# A nanobody interface on a Flavobacteriaceae NIPSNAP domain

A helix tryptophan, with a methionine, a lysine and an arginine nearby, marks the binding site on this NIPSNAP domain-containing protein from Flavobacteriaceae. All structures and binding effects described here are model predictions, and experiments might show something different.

Target sequence: MKKYFLLLVLLAAFTVKAQKTRTSPIYQLRIYEIFESNKKEFHERFRDHAMRIMKKYNFKIISIYESKSDKKTEFVYFLEWPNEVTMKKAWEDFRKDQEWIDIKKLYTEKYGDVLGNIEDRVLTKLDYSPN

Starting nanobody: QVQLQESGGGLVQTGGSLRLSCKASGRIDSSPKMAWSRQAPGKQREFVASIRLKDGKTYYSGSVKGRFTVSRDNAKETVYLQMNDLKPEDSAVYYCAATARVENDYAGAQIVYWGRGTQVTVSS

This is the structural model for those sequences.
Amino acid sequence: MKKYFLLLVLLAAFTVKAQKTRTSPIYQLRIYEIFESNKKEFHERFRDHAMRIMKKYNFKIISIYESKSDKKTEFVYFLEWPNEVTMKKAWEDFRKDQEWIDIKKLYTEKYGDVLGNIEDRVLTKLDYSPN
Amino acid sequence: QVQLQESGGGLVQTGGSLRLSCKASGRIDSSPKMAWSRQAPGKQREFVASIRLKDGKTYYSGSVKGRFTVSRDNAKETVYLQMNDLKPEDSAVYYCAATARVENDYAGAQIVYWGRGTQVTVSS
Repeated sequence: MKKYFLLLVLLAAFTVKAQKTRTSPIYQLRIYEIFESNKKEFHERFRDHAMRIMKKYNFKIISIYESKSDKKTEFVYFLEWPNEVTMKKAWEDFRKDQEWIDIKKLYTEKYGDVLGNIEDRVLTKLDYSPN
Repeated sequence: QVQLQESGGGLVQTGGSLRLSCKASGRIDSSPKMAWSRQAPGKQREFVASIRLKDGKTYYSGSVKGRFTVSRDNAKETVYLQMNDLKPEDSAVYYCAATARVENDYAGAQIVYWGRGTQVTVSS
């Protein structure tokens, strides 16, 4: 009786831990101020290089947008992550990727890669969101 | 907080020269670079030149390469833009900028501080 009860409690504890780690994803909103003078080259670098290398580190890009308001142009994209620990690790690894470092250096030397503000917001999806 | 103050703008004829200055105050010791941008009426701000503060490496837009030179003083508080062979297309408000990285940010968030700008007008 006691022996089987302790085993059931231990099994329930393991299932709760695993379920907790799989529950709700989090989302990340990225907003980059970009400039018309090098916007084409910024898009080329992101589309042709950043996205491919990001995939190596399990980035899940949901959607990508451009916003033009007042006197600035913004590049906006959403990411999905299983949890914050995974997100931070992936960003650390991506930023240390040597191919990505070399590509950023090349584009800066050739085109003067000047970005404005880079904003980052971690989001939790509300239960009434249609998807 | 970083504060930037530009000076040296004015009216100049085509082919002439001007030297802009940008004095920085506040905490710029963590800034990786300072830059010059410009904005003409009805246009968005565009990159002109930058200088990496660590090693003094410079970068230029194609429209100014060979005519403009960015530099900094030994005290590392002032950045200059020497503008030679000026053209009417160079007429704009010139802004100094300093990029500040958010310390220990995992994803490379950054804040750019802008100066008030200085007017450069190139007459034909």

Numbering is sequential along each chain and follows no antibody scheme. Every change is in the nanobody, and each variant is made from, and compared with, the best design so far.

## CDR3 and the flanking contacts

The variant Y59Q, Y106R, Q110Y scores far below the starting design. Originally, Y59 in CDR2 rests against target T108 and E109, while Q110 in CDR3 hydrogen-bonds to the backbone of target G116 and I118. Y106, also in CDR3, lies against target M87, K88 and W91 and hydrogen-bonds to target Q28 and D120. Arginine there would put positive charge near target K88 and R95, but the variant has no reliable pose to confirm a cause.

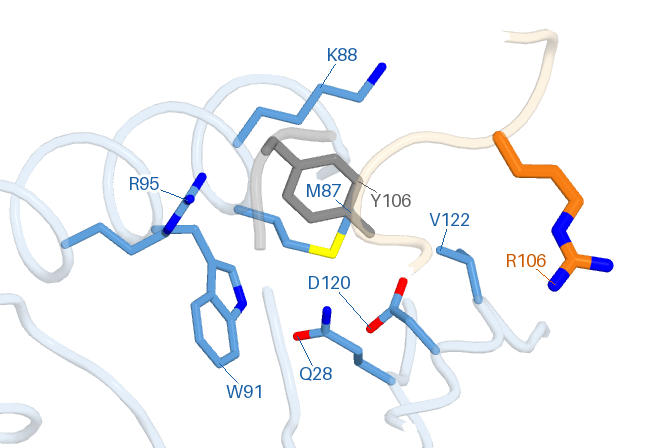
Y106R, laid onto the earlier design's pose, near target Q28, W91 and D120, with the old side chain gray, the new one orange and target residues blue. Here and below, any dashes link polar atoms that lie close in one sampled model; the text goes by what most predictions agree on, which may be fewer bonds.

Predicted binding is also much weaker with K33L, Y106E and A107I. K33 in CDR1 only grazes target D113, whereas A107 in CDR3 sits against target W91 and makes a backbone hydrogen bond to target R30. The placement is uncertain, but glutamate may be repelled by target D120, and isoleucine may be too bulky beside the tryptophan.

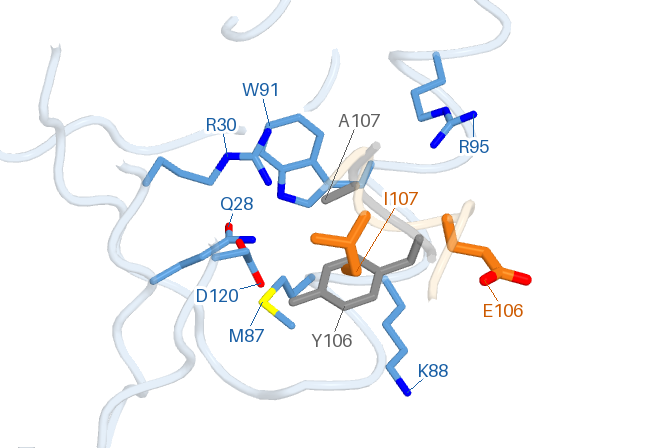
Y106E and A107I with target Q28, R30, W91 and D120.

D105S, in CDR3, scores about level with the start and is not kept. Both residues make a backbone hydrogen bond to target R95, which plausibly explains why the side chain matters little here.

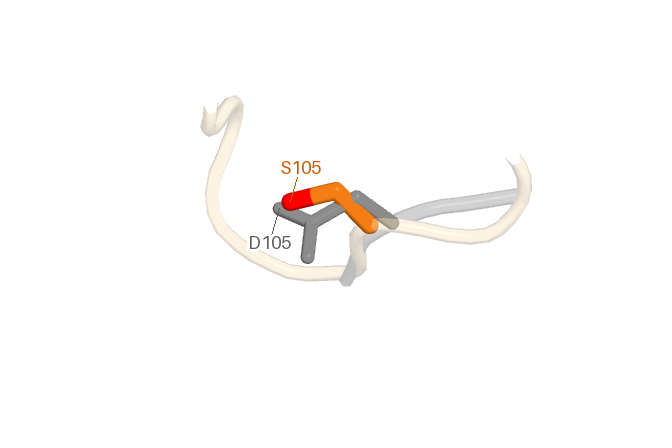
D105S, with no target residue close enough to be drawn.

The calculation disfavors Y59H with V112N. V112 in CDR3 lies against target G116 and forms a backbone hydrogen bond with target N117. Histidine offers less packing surface than tyrosine, and asparagine is more polar than valine. Either could loosen the fit, though the variant's pose is unresolved.

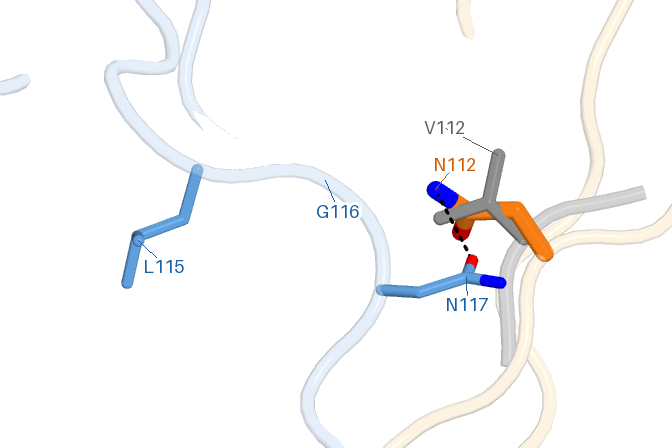
V112N beside target L115, G116 and N117.

Combining Y106W with I111Y gives what is expected to be a much weaker binder. I111 in CDR3 merely brushes target N117. Tryptophan keeps position 106 aromatic, but it is larger and lacks the hydroxyl suited to target Q28 and D120. Without a dependable pose, that explanation remains tentative.

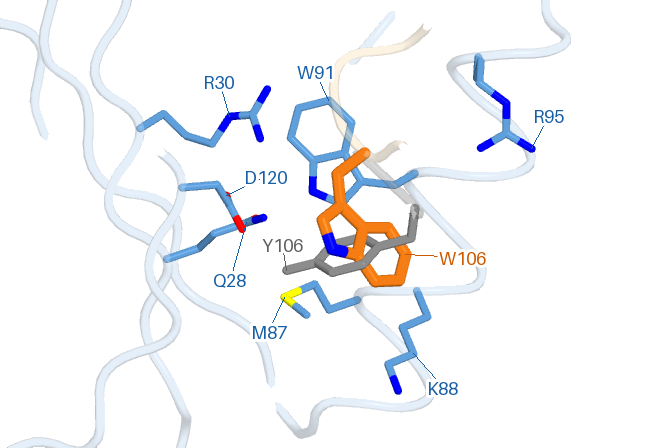
Y106W among target Q28, M87, W91 and D120.

K33Y, Y59F and Y106E together score far below the start. Phenylalanine preserves a ring at 59, while tyrosine removes the charge near target D113. Again no pose is well defined. The change shared with an earlier variant, Y106E, is the likeliest liability because it replaces a packed ring with an acid.

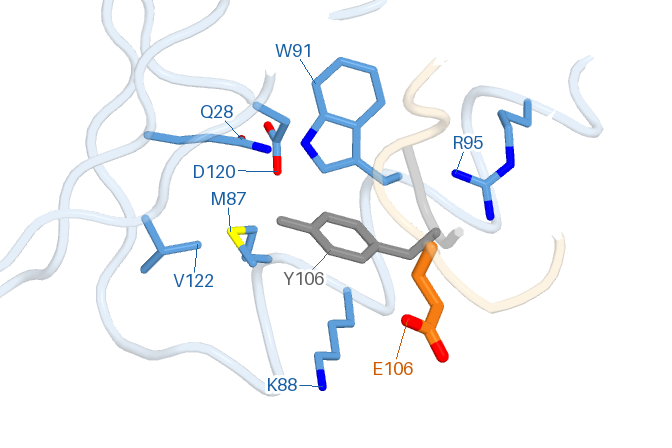
Y106E with target M87, K88, W91 and D120.

The CDR3 combination D105W, A107Y and G108D is strongly disfavored by the calculation. G108 originally makes glancing contact with target R95 and I118. All three side chains grow around Y106, so crowding or a distorted loop could be responsible, but the model cannot place this variant with confidence. The start remains the best design so far.

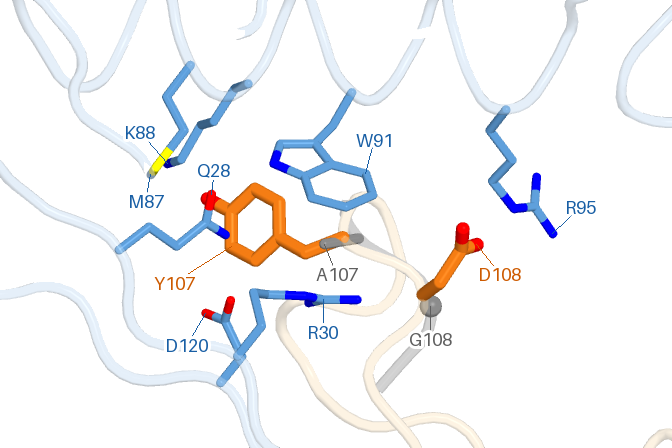
A107Y and G108D near target R30, W91 and R95.

## The margins of the CDR loops

With R52W in CDR2 and R101P in CDR3, predicted binding is stronger, and both changes are carried forward. R101 lies close to the like charge of target R95, whereas proline has no persistent target contact. Position 52 has none before or after, and D105 loses its backbone hydrogen bond to target R95. Relief of repulsion or a stiffer CDR3 may help, although the tryptophan's share is unknown.

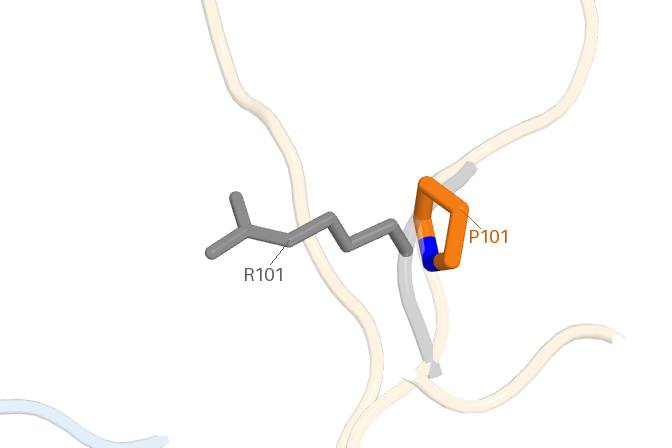
R101P, with no target residue near enough to appear.

Adding S31V in CDR1, G56D in CDR2 and I111T in CDR3 yields a design that scores above its parent and becomes the best design so far. Positions 31 and 56 make no lasting contact in either form, and threonine grazes target N117 just as isoleucine does. These contacts do not explain the gain.

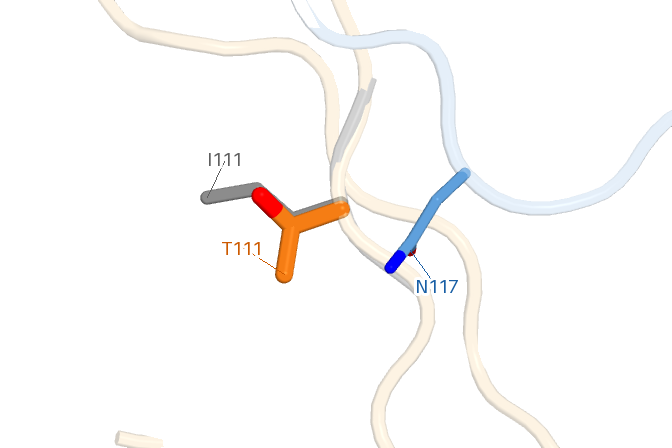
I111T next to target N117.

## CDR3 along the target helix and strand

D105S with G108K is expected to be a weaker binder. Serine removes an acid that now lies near target D120 and makes no stable contact itself. Lysine presses against target R95, bringing positive charges together, and Y106 loses its hydrogen bond to target Q28. Since D105S alone is neutral in the starting design, lysine is the more likely cause, though the background has changed.

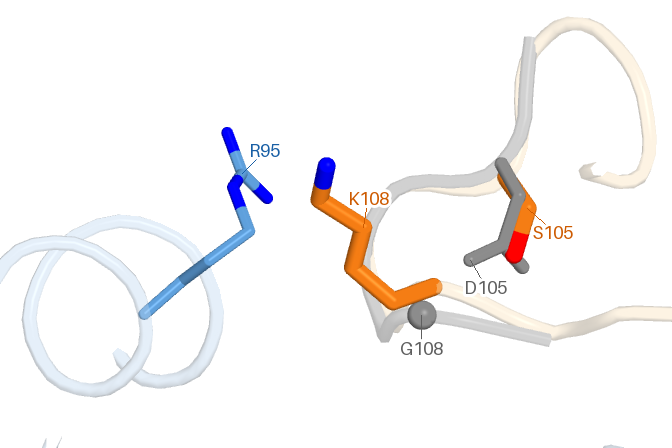
G108K and D105S with target R95.

Predicted binding weakens with P101R and Q110R. R110 retains the glutamine's hydrogen bonds to the backbone of target G116 and I118, and adds packing and a hydrogen bond at target L115. The restored R101 has no consistent target contact. The added contacts do not account for the decline, which may reflect losing the proline or accommodating a charge at 110.

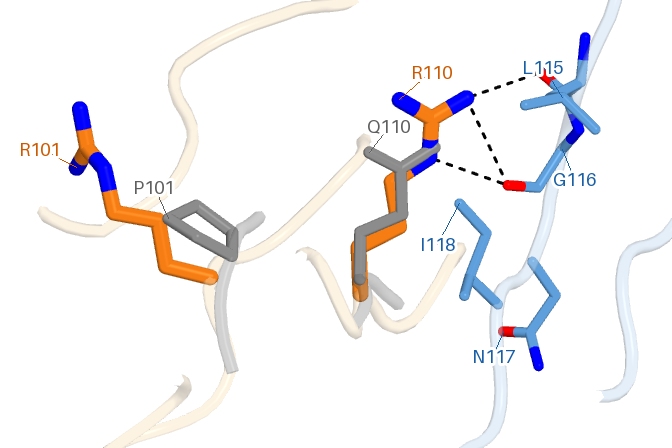
Q110R and P101R with target L115, G116, N117 and I118.

The pair Y106L and T111V scores far below the best design so far. Leucine keeps the packing against target K88 and the backbone hydrogen bond to target R95. However, it loses contact with target M87 and W91, along with the hydrogen bonds to target Q28 and D120. Position 111 still only skims target N117, so the loss probably comes from removing tyrosine's ring and hydroxyl.

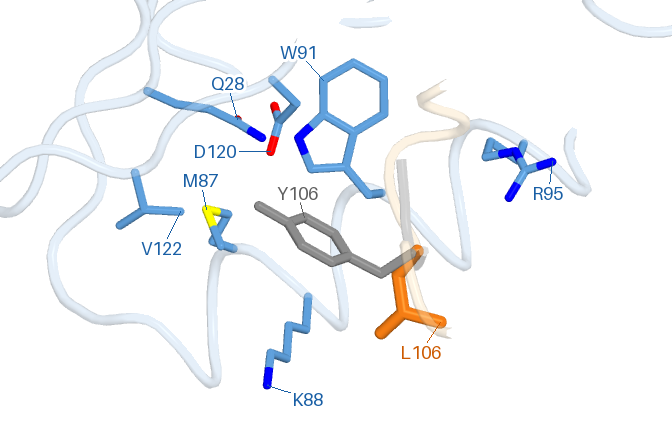
Y106L among target Q28, M87, K88, W91 and D120.

## CDR2 and CDR1

K57Y, in CDR2, is disfavored by the calculation. K57 forms a salt bridge with target E109 in the starting design, but by this stage lies near the like charge of target K105. Tyrosine removes that pairing and finds no regular partner. Elsewhere, framework Q44 trades packing on target K71 for target E36, and D105 regains its backbone hydrogen bond to target R95. These shifts give no clear reason for the decline.

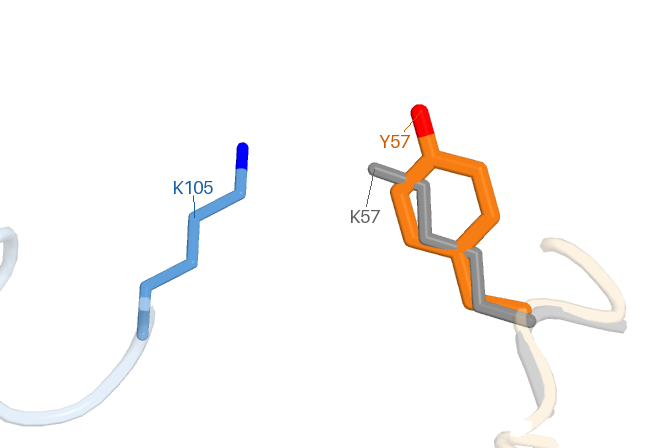
K57Y near target K105.

P32F, in CDR1, is favored by the calculation and joins the best design so far. Neither proline nor phenylalanine has sustained contact with the target. The benefit may be indirect, through the loop's shape or its packing within the nanobody.

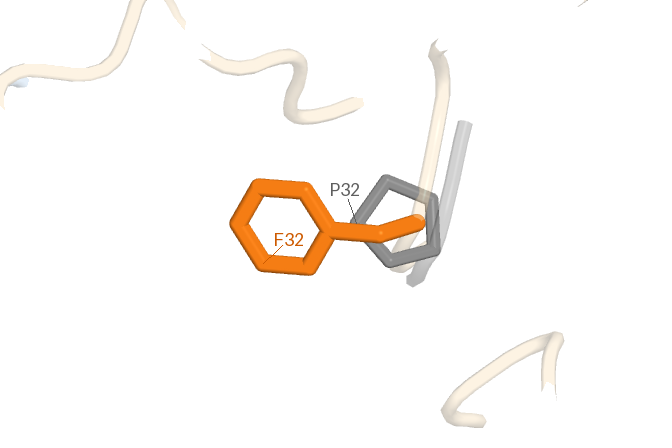
P32F, with no target residue within drawing range.

## CDR3 beside target R95

Predicted binding is weaker with D105Y. In the current design, D105 forms a salt bridge with target R95. Tyrosine offers only a backbone hydrogen bond there, and Y106 loses its hydrogen bond to target Q28. Given the earlier tolerance of serine, the cost may come from bulk or from losing a salt bridge that the starting design lacks.

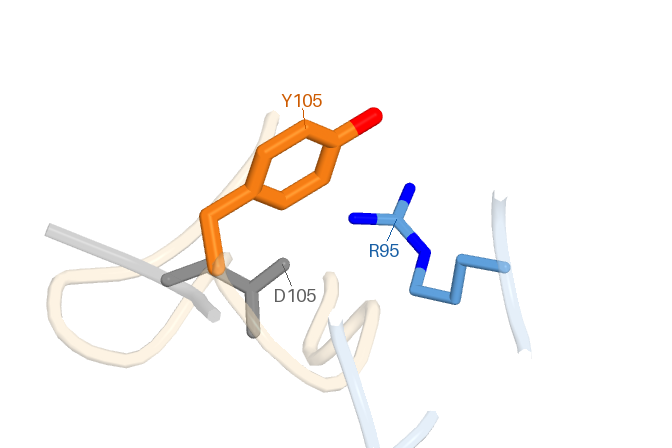
D105Y beside target R95.

G108L with V112G is expected to be a much weaker binder. Leucine grazes target I118 but no longer reaches target R95. Glycine at 112 keeps the backbone hydrogen bond to target N117 but gives up valine's packing on target G116 and N117. Although Q110 gains contact with target N117, both the D105 salt bridge and the Y106 bond to target Q28 disappear. Lost packing and an altered loop may each contribute.

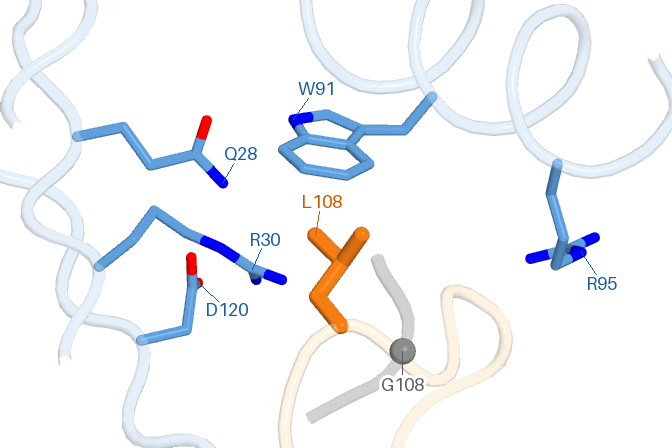
G108L near target R30, W91 and R95.

## The assembled interface

The best design overall carries S31V, P32F, R52W, G56D, R101P and I111T. It scores far above the start, and its interface is predicted with confidence.

Final nanobody: QVQLQESGGGLVQTGGSLRLSCKASGRIDSVFKMAWSRQAPGKQREFVASIWLKDDKTYYSGSVKGRFTVSRDNAKETVYLQMNDLKPEDSAVYYCAATAPVENDYAGAQTVYWGRGTQVTVSS

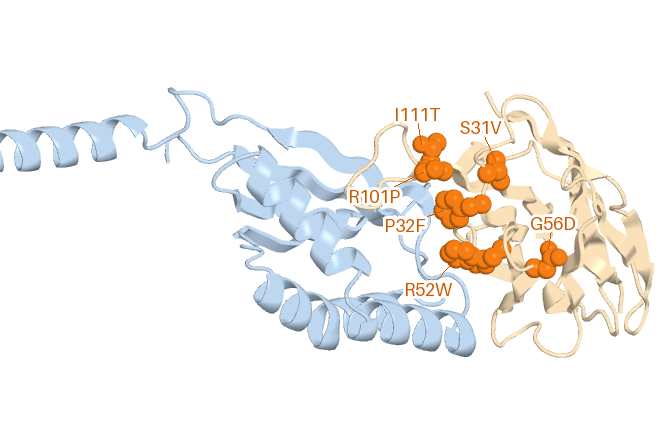
The final complex, with the target pale blue, the nanobody pale orange and side chains that differ from the start shown as orange spheres.

## What the target asks of a binder

The predictions favor an intact CDR3 core. Tyrosine at binder position 106 supplies a ring for target M87, K88 and W91 and a hydroxyl for target Q28 and D120. Every variant replacing it scores far lower, although each also carries other changes. The favored design keeps small A107 and G108 beside it and acidic D105 opposite target R95. Polar Q110 and nonpolar V112 follow the target strand from G116 to I118.

Outside CDR3, binder K33 and S50 provide a positive charge and a hydrogen bond for target D113, and aromatic Y59 covers target T108 and E109. Lysine is preferred to tyrosine at 57. In the framework, F47 lies against target G112 and D113, and Q44 hydrogen-bonds to target S69 and T73.

The calculations argue against positive charge near target R95, bulky residues around binder Y106 and loss of the side chain at binder 112. The predicted gains come from positions with little or no direct target contact in the final design, with the central contacts preserved.